# A nanobody against an endonuclease from the Terrabacteria group

Target sequence: MTPWERKLWYEYLRFRPEHFRRQKPIGEYIADFSSEQAKLIIELDGGGHYSEQQRSADELRTGELEKEGFTVLRFSNYDVDCNFEGVCRAIESAIA

Starting nanobody, numbered sequentially along the chain: QVQLVESGGGLVRPGGSLRLSCAASGSISSLRYVGWYRQAPGKQRELVARIFNDGDTYYADSVKGRFTISRDNAKNAVYLQMNSLKPEDTAVYYCNAYRRGYLVGIYWGQGTQVTVSS

Co-folded model of the target and the binder:
């Protein structure tokens, strides 16, 4: 886990009642964080995925997950560092 | 900021039809998807249908073949046509929308009650 993934997990997601999990396989992809209860997937961009081919595959996968009823949120490491409360509010709004 | 206002709910007998409308204050053409959730008393909110900006749709298994989601960009609205309604469809129906971007926008309407009762 990256420093930003650790921050989001230890400061927020692990306390959520929606049973978030780290590094969960969803089909052929591994989600940074997911909750089956909330049908929510959270990805932190820039955390070590440098290939353009990998990014294109991730975007296609995001569309497939959304068309299966998941909500997929993506945040930058900058969002986590500089607008952490905004990240948490977006997650809470998605769960609403 | 997008505001969503639902209308068209009401009381209907089993087998009847209703059409829900979701009017948006901002352009729905900029939204990745708009959809409908529902929440029955004592149950978790569940996704019913989505319509994506590319025209693709999603339906929950419990409503496939009975419900149809559509959009009208000129009227800035999304519709849920509900046919062959069952008592199990009784719930508050919420319009929901998602805007992808730096500040992720997830928007919810206030909800409209649908009651299917014999």
């Amino acid at each position: 886990m990256t420093p930003w993934e650790r921050k989001l997990w230890y400061e927020y997601l692990r306390f959520r009642p929606e049973h978030f999990r780290r590094q969960k396989p969803i089909g052929e992809y591994i989600a940074d964080f997911s909750s089956e209860q909330a049908k929510l997937i959270i990805e932190l961009d820039g955390g070590g995925h440098y290939s353009e081919q990998q990014r294109s595959a991730d975007e296609l996968r995001t569309g497939e997950l959304e068309k299966e009823g998941f909500t997929v949120l993506r945040f930058s490491n900058y969002d986590v560092d500089c607008n952490f409360e905004g990240v948490c509010r977006a997650i809470e709004s998605a769960i609403a | 900021q997008v505001q969503l206002v639902e209308s068209g709910g009401g009381l209907v007998r089993p087998g009847g039809s209703l059409r829900l409308s979701c009017a948006a204050s901002g352009s729905i053409s900029s939204l990745r998807y708009v959809g409908w959730y529902r929440q029955a008393p004592g149950k978790q909110r569940e996704l019913v249908a989505r319509i994506f900006n590319d025209g693709d749709t999603y339906y929950a298994d419990s409503v496939k073949g009975r419900f149809t989601i559509s959009r009208d960009n000129a009227k800035n609205a999304v519709y849920l046509q509900m046919n062959s309604l069952k008592p199990e469809d009784t719930a508050v129906y919420y319009c929901n929308a998602y805007r992808r971007g730096y500040l992720v926008g997830i928007y919810w309407g206030q909800g409209t009650q649908v009651t299917v009762s014999s």

Every structure and outcome here was computed, and none was measured at the bench.

## CDR3 and CDR1

Trial 1, R100Y+Y102R+L103G, was predicted to be deleterious. These three CDR3 residues had only grazed the target: Arg100 at Glu59, Tyr102 at Ser76 and Asp79, and Leu103 at Asn83. Afterwards the nanobody had no reliable pose. Glycine may have loosened the loop, but such light contacts explained little.

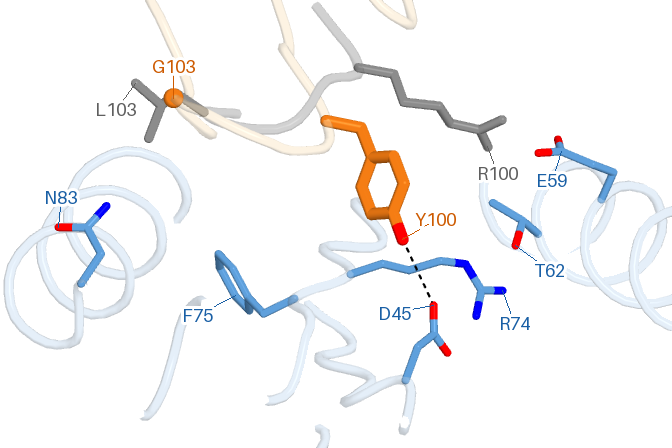
R100Y and L103G near target Glu59 and Asn83, with old side chains gray, new ones orange and target residues blue. Here and below, any dashes link polar atoms that lie close in one sampled model; the text goes by what most predictions agree on, which may be fewer bonds.

In trial 2, Y33S, the modelled interaction got much weaker. Tyr33 in CDR1 had rested against the target's Glu66, and with serine no convincing complex emerged. Serine kept a hydroxyl, but probably lacked the reach and surface of the ring.

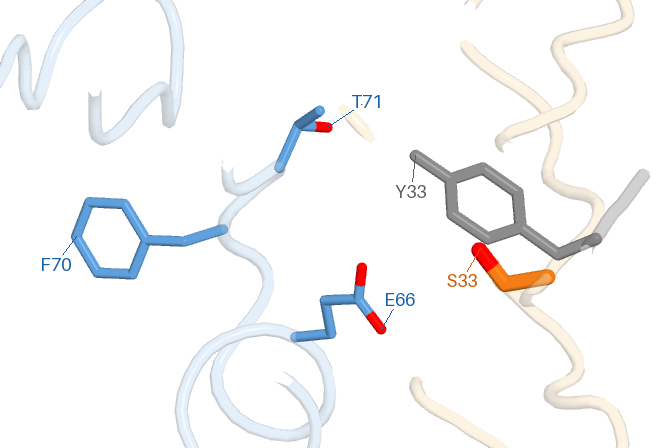
Y33S beside target Glu66, Phe70 and Thr71.

## CDR2 and the target's Glu66 to Thr71 stretch

Trial 3, F52L, came out far behind in the prediction. Phe52 had lain against Glu66 and Lys67 on a target helix, whereas the leucine variant found no dependable pose. Notice that these charged residues have hydrocarbon stems, which a flat ring may cover better than a branched chain.

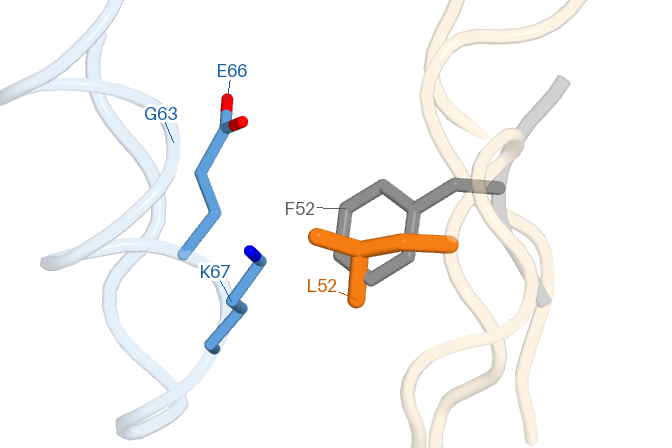
F52L with target Gly63, Glu66 and Lys67.

Trial 4, Y58M, was predicted to be beneficial and became the baseline. Tyr58 had touched the target's Glu68 and Gly69; methionine settled against Lys67 instead. Its flexible, nonpolar chain plausibly suited the lysine's long stem.

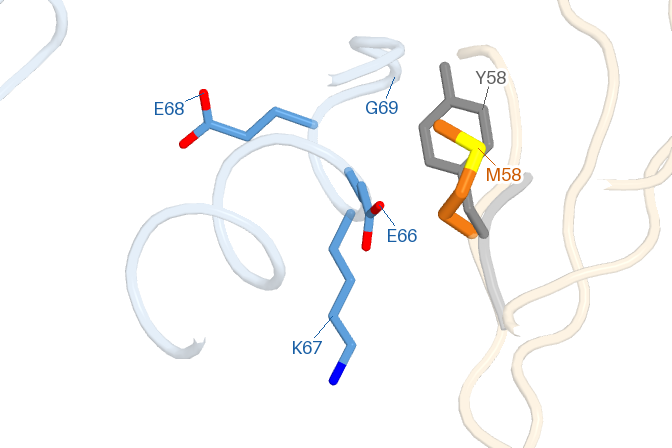
Y58M alongside target Lys67, Glu68 and Gly69.

Trial 5, R50N, was expected to give a much weaker binder. Arg50 had hydrogen-bonded to the target's Thr71 and to the backbone of Glu66 and Phe70. With asparagine the pose became uncertain, presumably because a short amide could not span those partners.

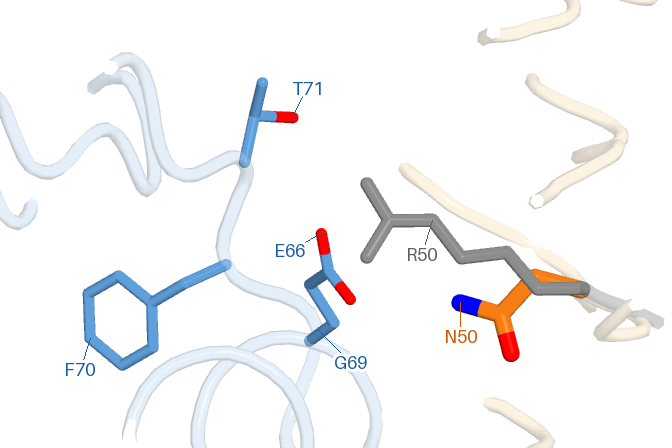
R50N, overlaid on the earlier pose, with target Glu66, Phe70 and Thr71.

Trial 6, F52I+M58Y+Y102R, fell far behind in the prediction. Ile52 kept the target's Glu66 but lost Lys67, and Tyr58 left Lys67 for Glu68 and Gly69. In CDR3, Arg102 merely brushed Ser76, Tyr78 and Asp79. The binder's Arg50 also lost its bond to the Glu66 backbone. Uncovering Lys67 from two sides may have mattered, though the replacements could not be separated.

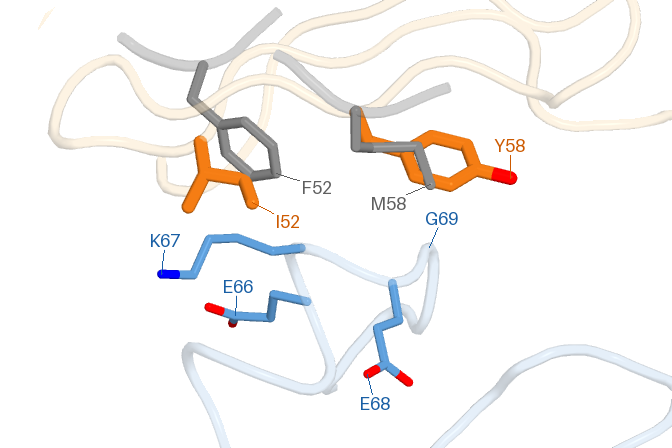
M58Y and F52I near target Glu66, Lys67, Glu68 and Gly69.

Trial 7, F52N, was predicted to be strongly deleterious. Where phenylalanine had covered the target's Glu66 and Lys67, asparagine yielded no trustworthy pose. A polar group might look natural beside two charges, yet this result, like leucine's, suggested that the ring's broad surface counted for more.

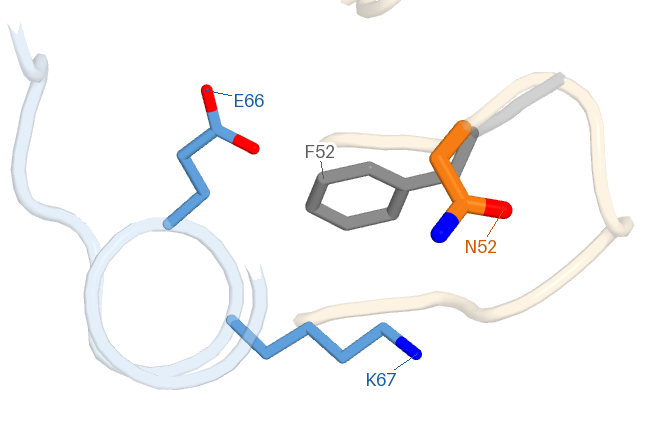
F52N, overlaid on the earlier pose, with target Glu66 and Lys67.

## Across the CDRs

With trial 8, F52Y+V104T+I106T, the modelled interaction weakened sharply. Phe52 had covered the target's Glu66 and Lys67, while in CDR3, Val104 had skimmed Leu73 and Ala90, and Ile106 had leaned on Ser93 and Ala94. Each replacement introduced a hydroxyl, and no clear pose remained. Burying hydroxyls without partners is costly, which might explain it, but none was tested alone.

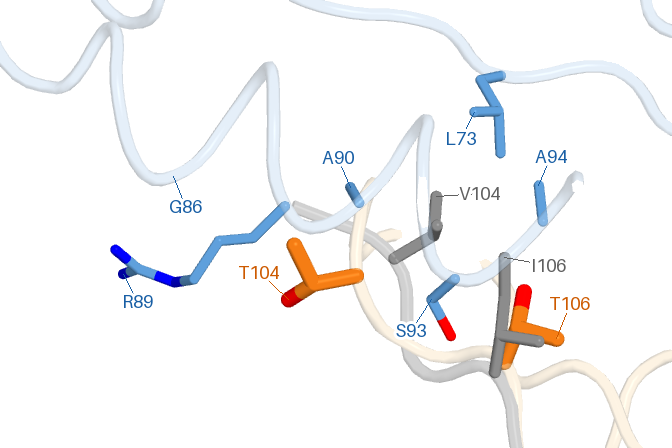
I106T and V104T, overlaid on the earlier pose, near target Leu73, Ala90, Ser93 and Ala94.

Trial 9, R50S+Y98V+R100Y, was expected to produce a weaker binder, and the nanobody sat differently. Ser50 made no lasting contact in place of arginine's hydrogen bonds. In CDR3, Val98 traded a bond to the target's Val72 backbone for packing on Ala90, and Tyr100 traded a salt bridge with Glu66 for packing on Leu73. The new nonpolar contacts apparently did not repay the lost polar ones.

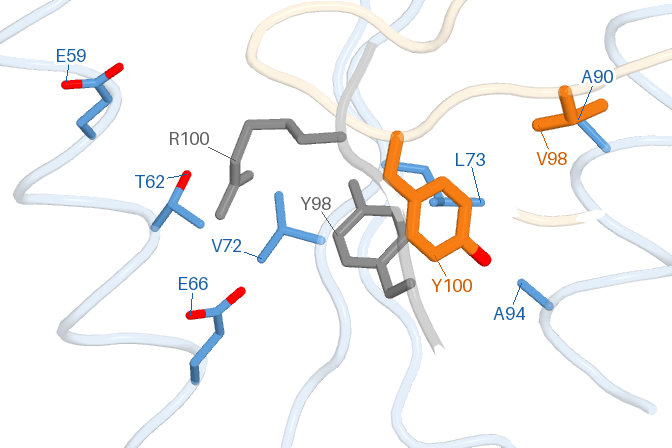
R100Y and Y98V with target Glu66, Val72, Leu73 and Ala90.

Trial 10, M58D, came out a long way behind in the prediction. Methionine's packing on the target's Lys67 gave way to an unresolved pose. You might have expected a salt bridge, but the binder's Asp56 already supplied one. Another acid perhaps sacrificed nonpolar surface while adding repulsion near the target's Glu68.

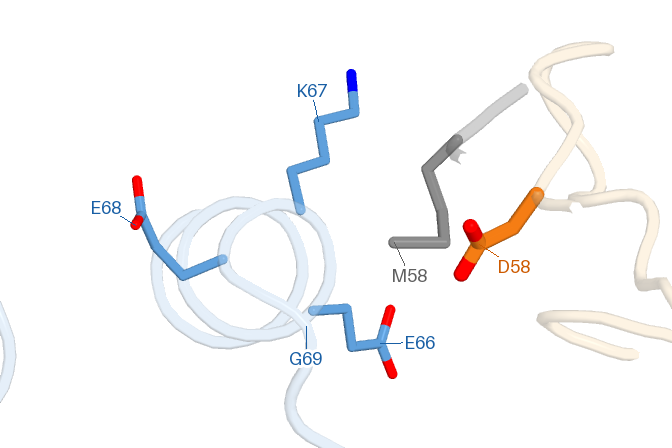
M58D beside target Glu66, Lys67 and Glu68.

Trial 11, R32I+D56N+I106V, was predicted to be highly deleterious and left no credible pose. Arg32 in CDR1 had paired with the target's Glu66, Asp56 in CDR2 with Lys67, and Ile106 had rested on Ser93 and Ala94. Removing the charges behind two salt bridges was a likely cause, although the shorter valine came with them.

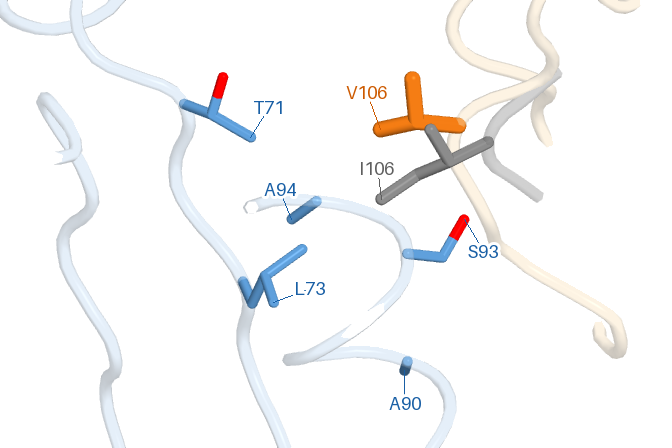
I106V, overlaid on the earlier pose, near target Leu73, Ser93 and Ala94.

## CDR3 and the target's Leu73 to Ala94 surface

Trial 12, Y98L+L103I+V104P, came out ahead in the prediction and became the baseline, with Met58 retained. Leu98 gave up tyrosine's bond to the target's Val72 backbone and kept only faint contacts. Ile103, however, added Val87 to the Phe75, Asp79 and Gly86 that leucine had touched. Pro104 packed against Leu73 and Phe75, where valine had only skimmed Leu73 and Ala90, and the unchanged Ile106 gained Ala90. Fuller coverage of this largely hydrophobic patch, perhaps with proline stiffening the loop, could account for the gain, but the credit belonged to the set.

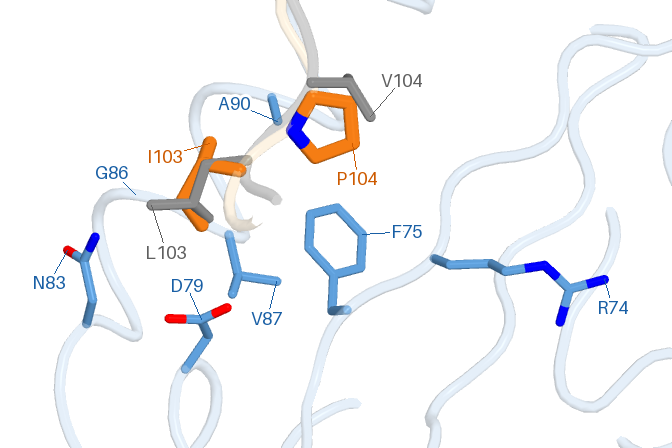
L103I and V104P near target Phe75, Asp79, Gly86 and Val87.

Trial 13, I106V, was predicted to be neutral, so the baseline stood. Valine kept the target's Ser93 and Ala94 while letting go of Leu73 and Ala90. Isoleucine's extra reach therefore seemed dispensable here, which pointed suspicion in trial 11 toward the lost charges, albeit on a different baseline.

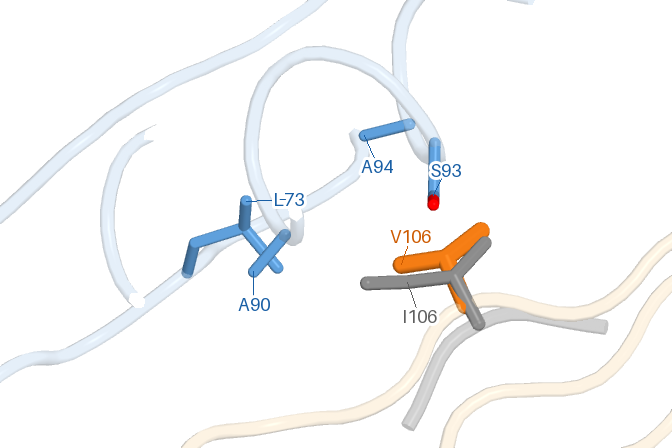
I106V with target Leu73, Ala90, Ser93 and Ala94.

Trial 14, F52R+M58F+I106N, was expected to make a far weaker binder, and no firm pose was found. Phe52 had packed on the target's Glu66 and Lys67, Met58 on Lys67, and Ile106 on Leu73, Ala90, Ser93 and Ala94. A positive charge beside lysine, a rigid ring replacing methionine, or an amide on a nonpolar patch could each have contributed.

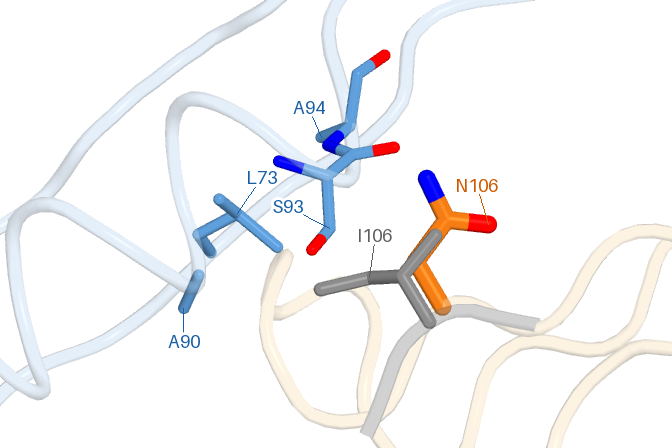
I106N, overlaid on the earlier pose, with target Leu73, Ala90, Ser93 and Ala94.

In trial 15, Y102R, the modelled interaction was essentially unchanged, and Tyr102 stayed. Tyrosine had lightly touched the target's Arg74, Phe75 and Asp79; arginine packed against Asp79 and formed a salt bridge with it. So a new ion pair brought no clear gain, possibly because water competed for both charges.

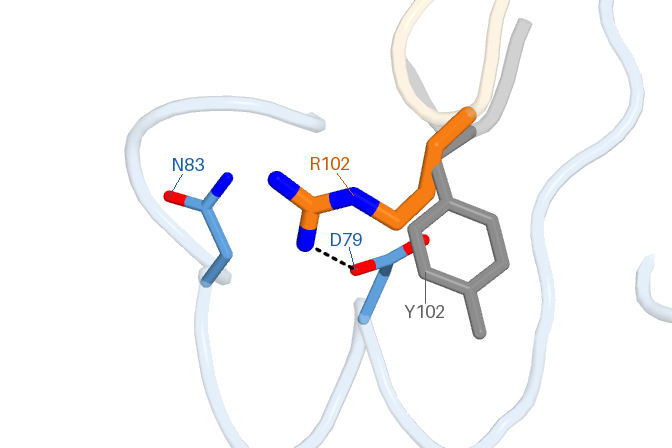
Y102R near target Asp79 and Asn83.

Trial 16, I103D, was predicted to be deleterious. Isoleucine had nestled against the target's Phe75, Asp79, Gly86 and Val87, whereas aspartate held no stable contact. The binder's Arg32 gained packing on Glu66, evidently without compensating. A carboxylate was probably ill suited to a mostly nonpolar site already bordered by an acid.

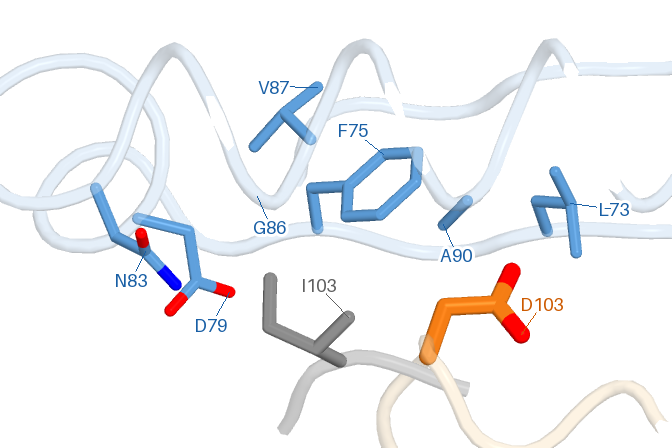
I103D with target Phe75, Asp79, Gly86 and Val87.

## The whole interface

The best design was that of trial 12, carrying Y58M+Y98L+L103I+V104P. It was expected to be a much stronger binder than the starting nanobody, with moderate confidence in its modelled interface.

Final sequence: QVQLVESGGGLVRPGGSLRLSCAASGSISSLRYVGWYRQAPGKQRELVARIFNDGDTMYADSVKGRFTISRDNAKNAVYLQMNSLKPEDTAVYYCNALRRGYIPGIYWGQGTQVTVSS

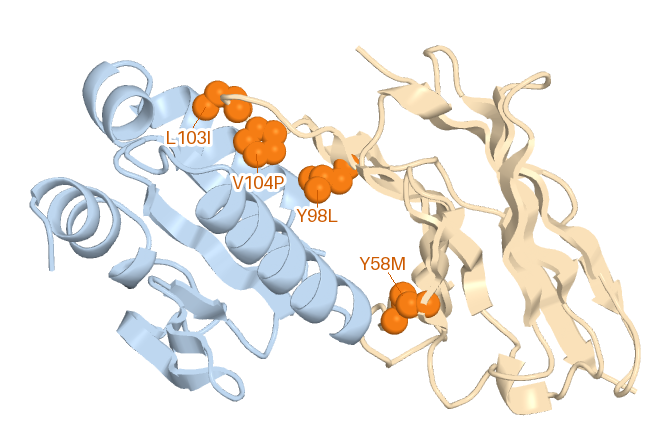
The final complex, with the target pale blue, the binder pale orange and side chains that differ from the start as orange spheres.

So what did this target want? Around its Glu66 to Thr71 stretch, the predictions favored long or broad binder side chains: Arg50 for hydrogen bonds, the rings of Tyr33 and Phe52 for packing, and flexible Met58 against Lys67. Arg32 and Asp56 supplied complementary charges, though neither was tested alone.

On the target's Leu73, Phe75, Val87 and Ala90 patch, the predictions favored a nonpolar CDR3, with Ile103 and Pro104 arriving together with Leu98. Binder position 106 accepted isoleucine or valine, and 102 tyrosine or arginine. Framework residues Arg45, Leu47 and Trp108 also touched the target but were never varied.

Finally, the predictions argued against shortening binder residues 33 or 50, removing the ring at 52, or placing aspartate at 58 or 103.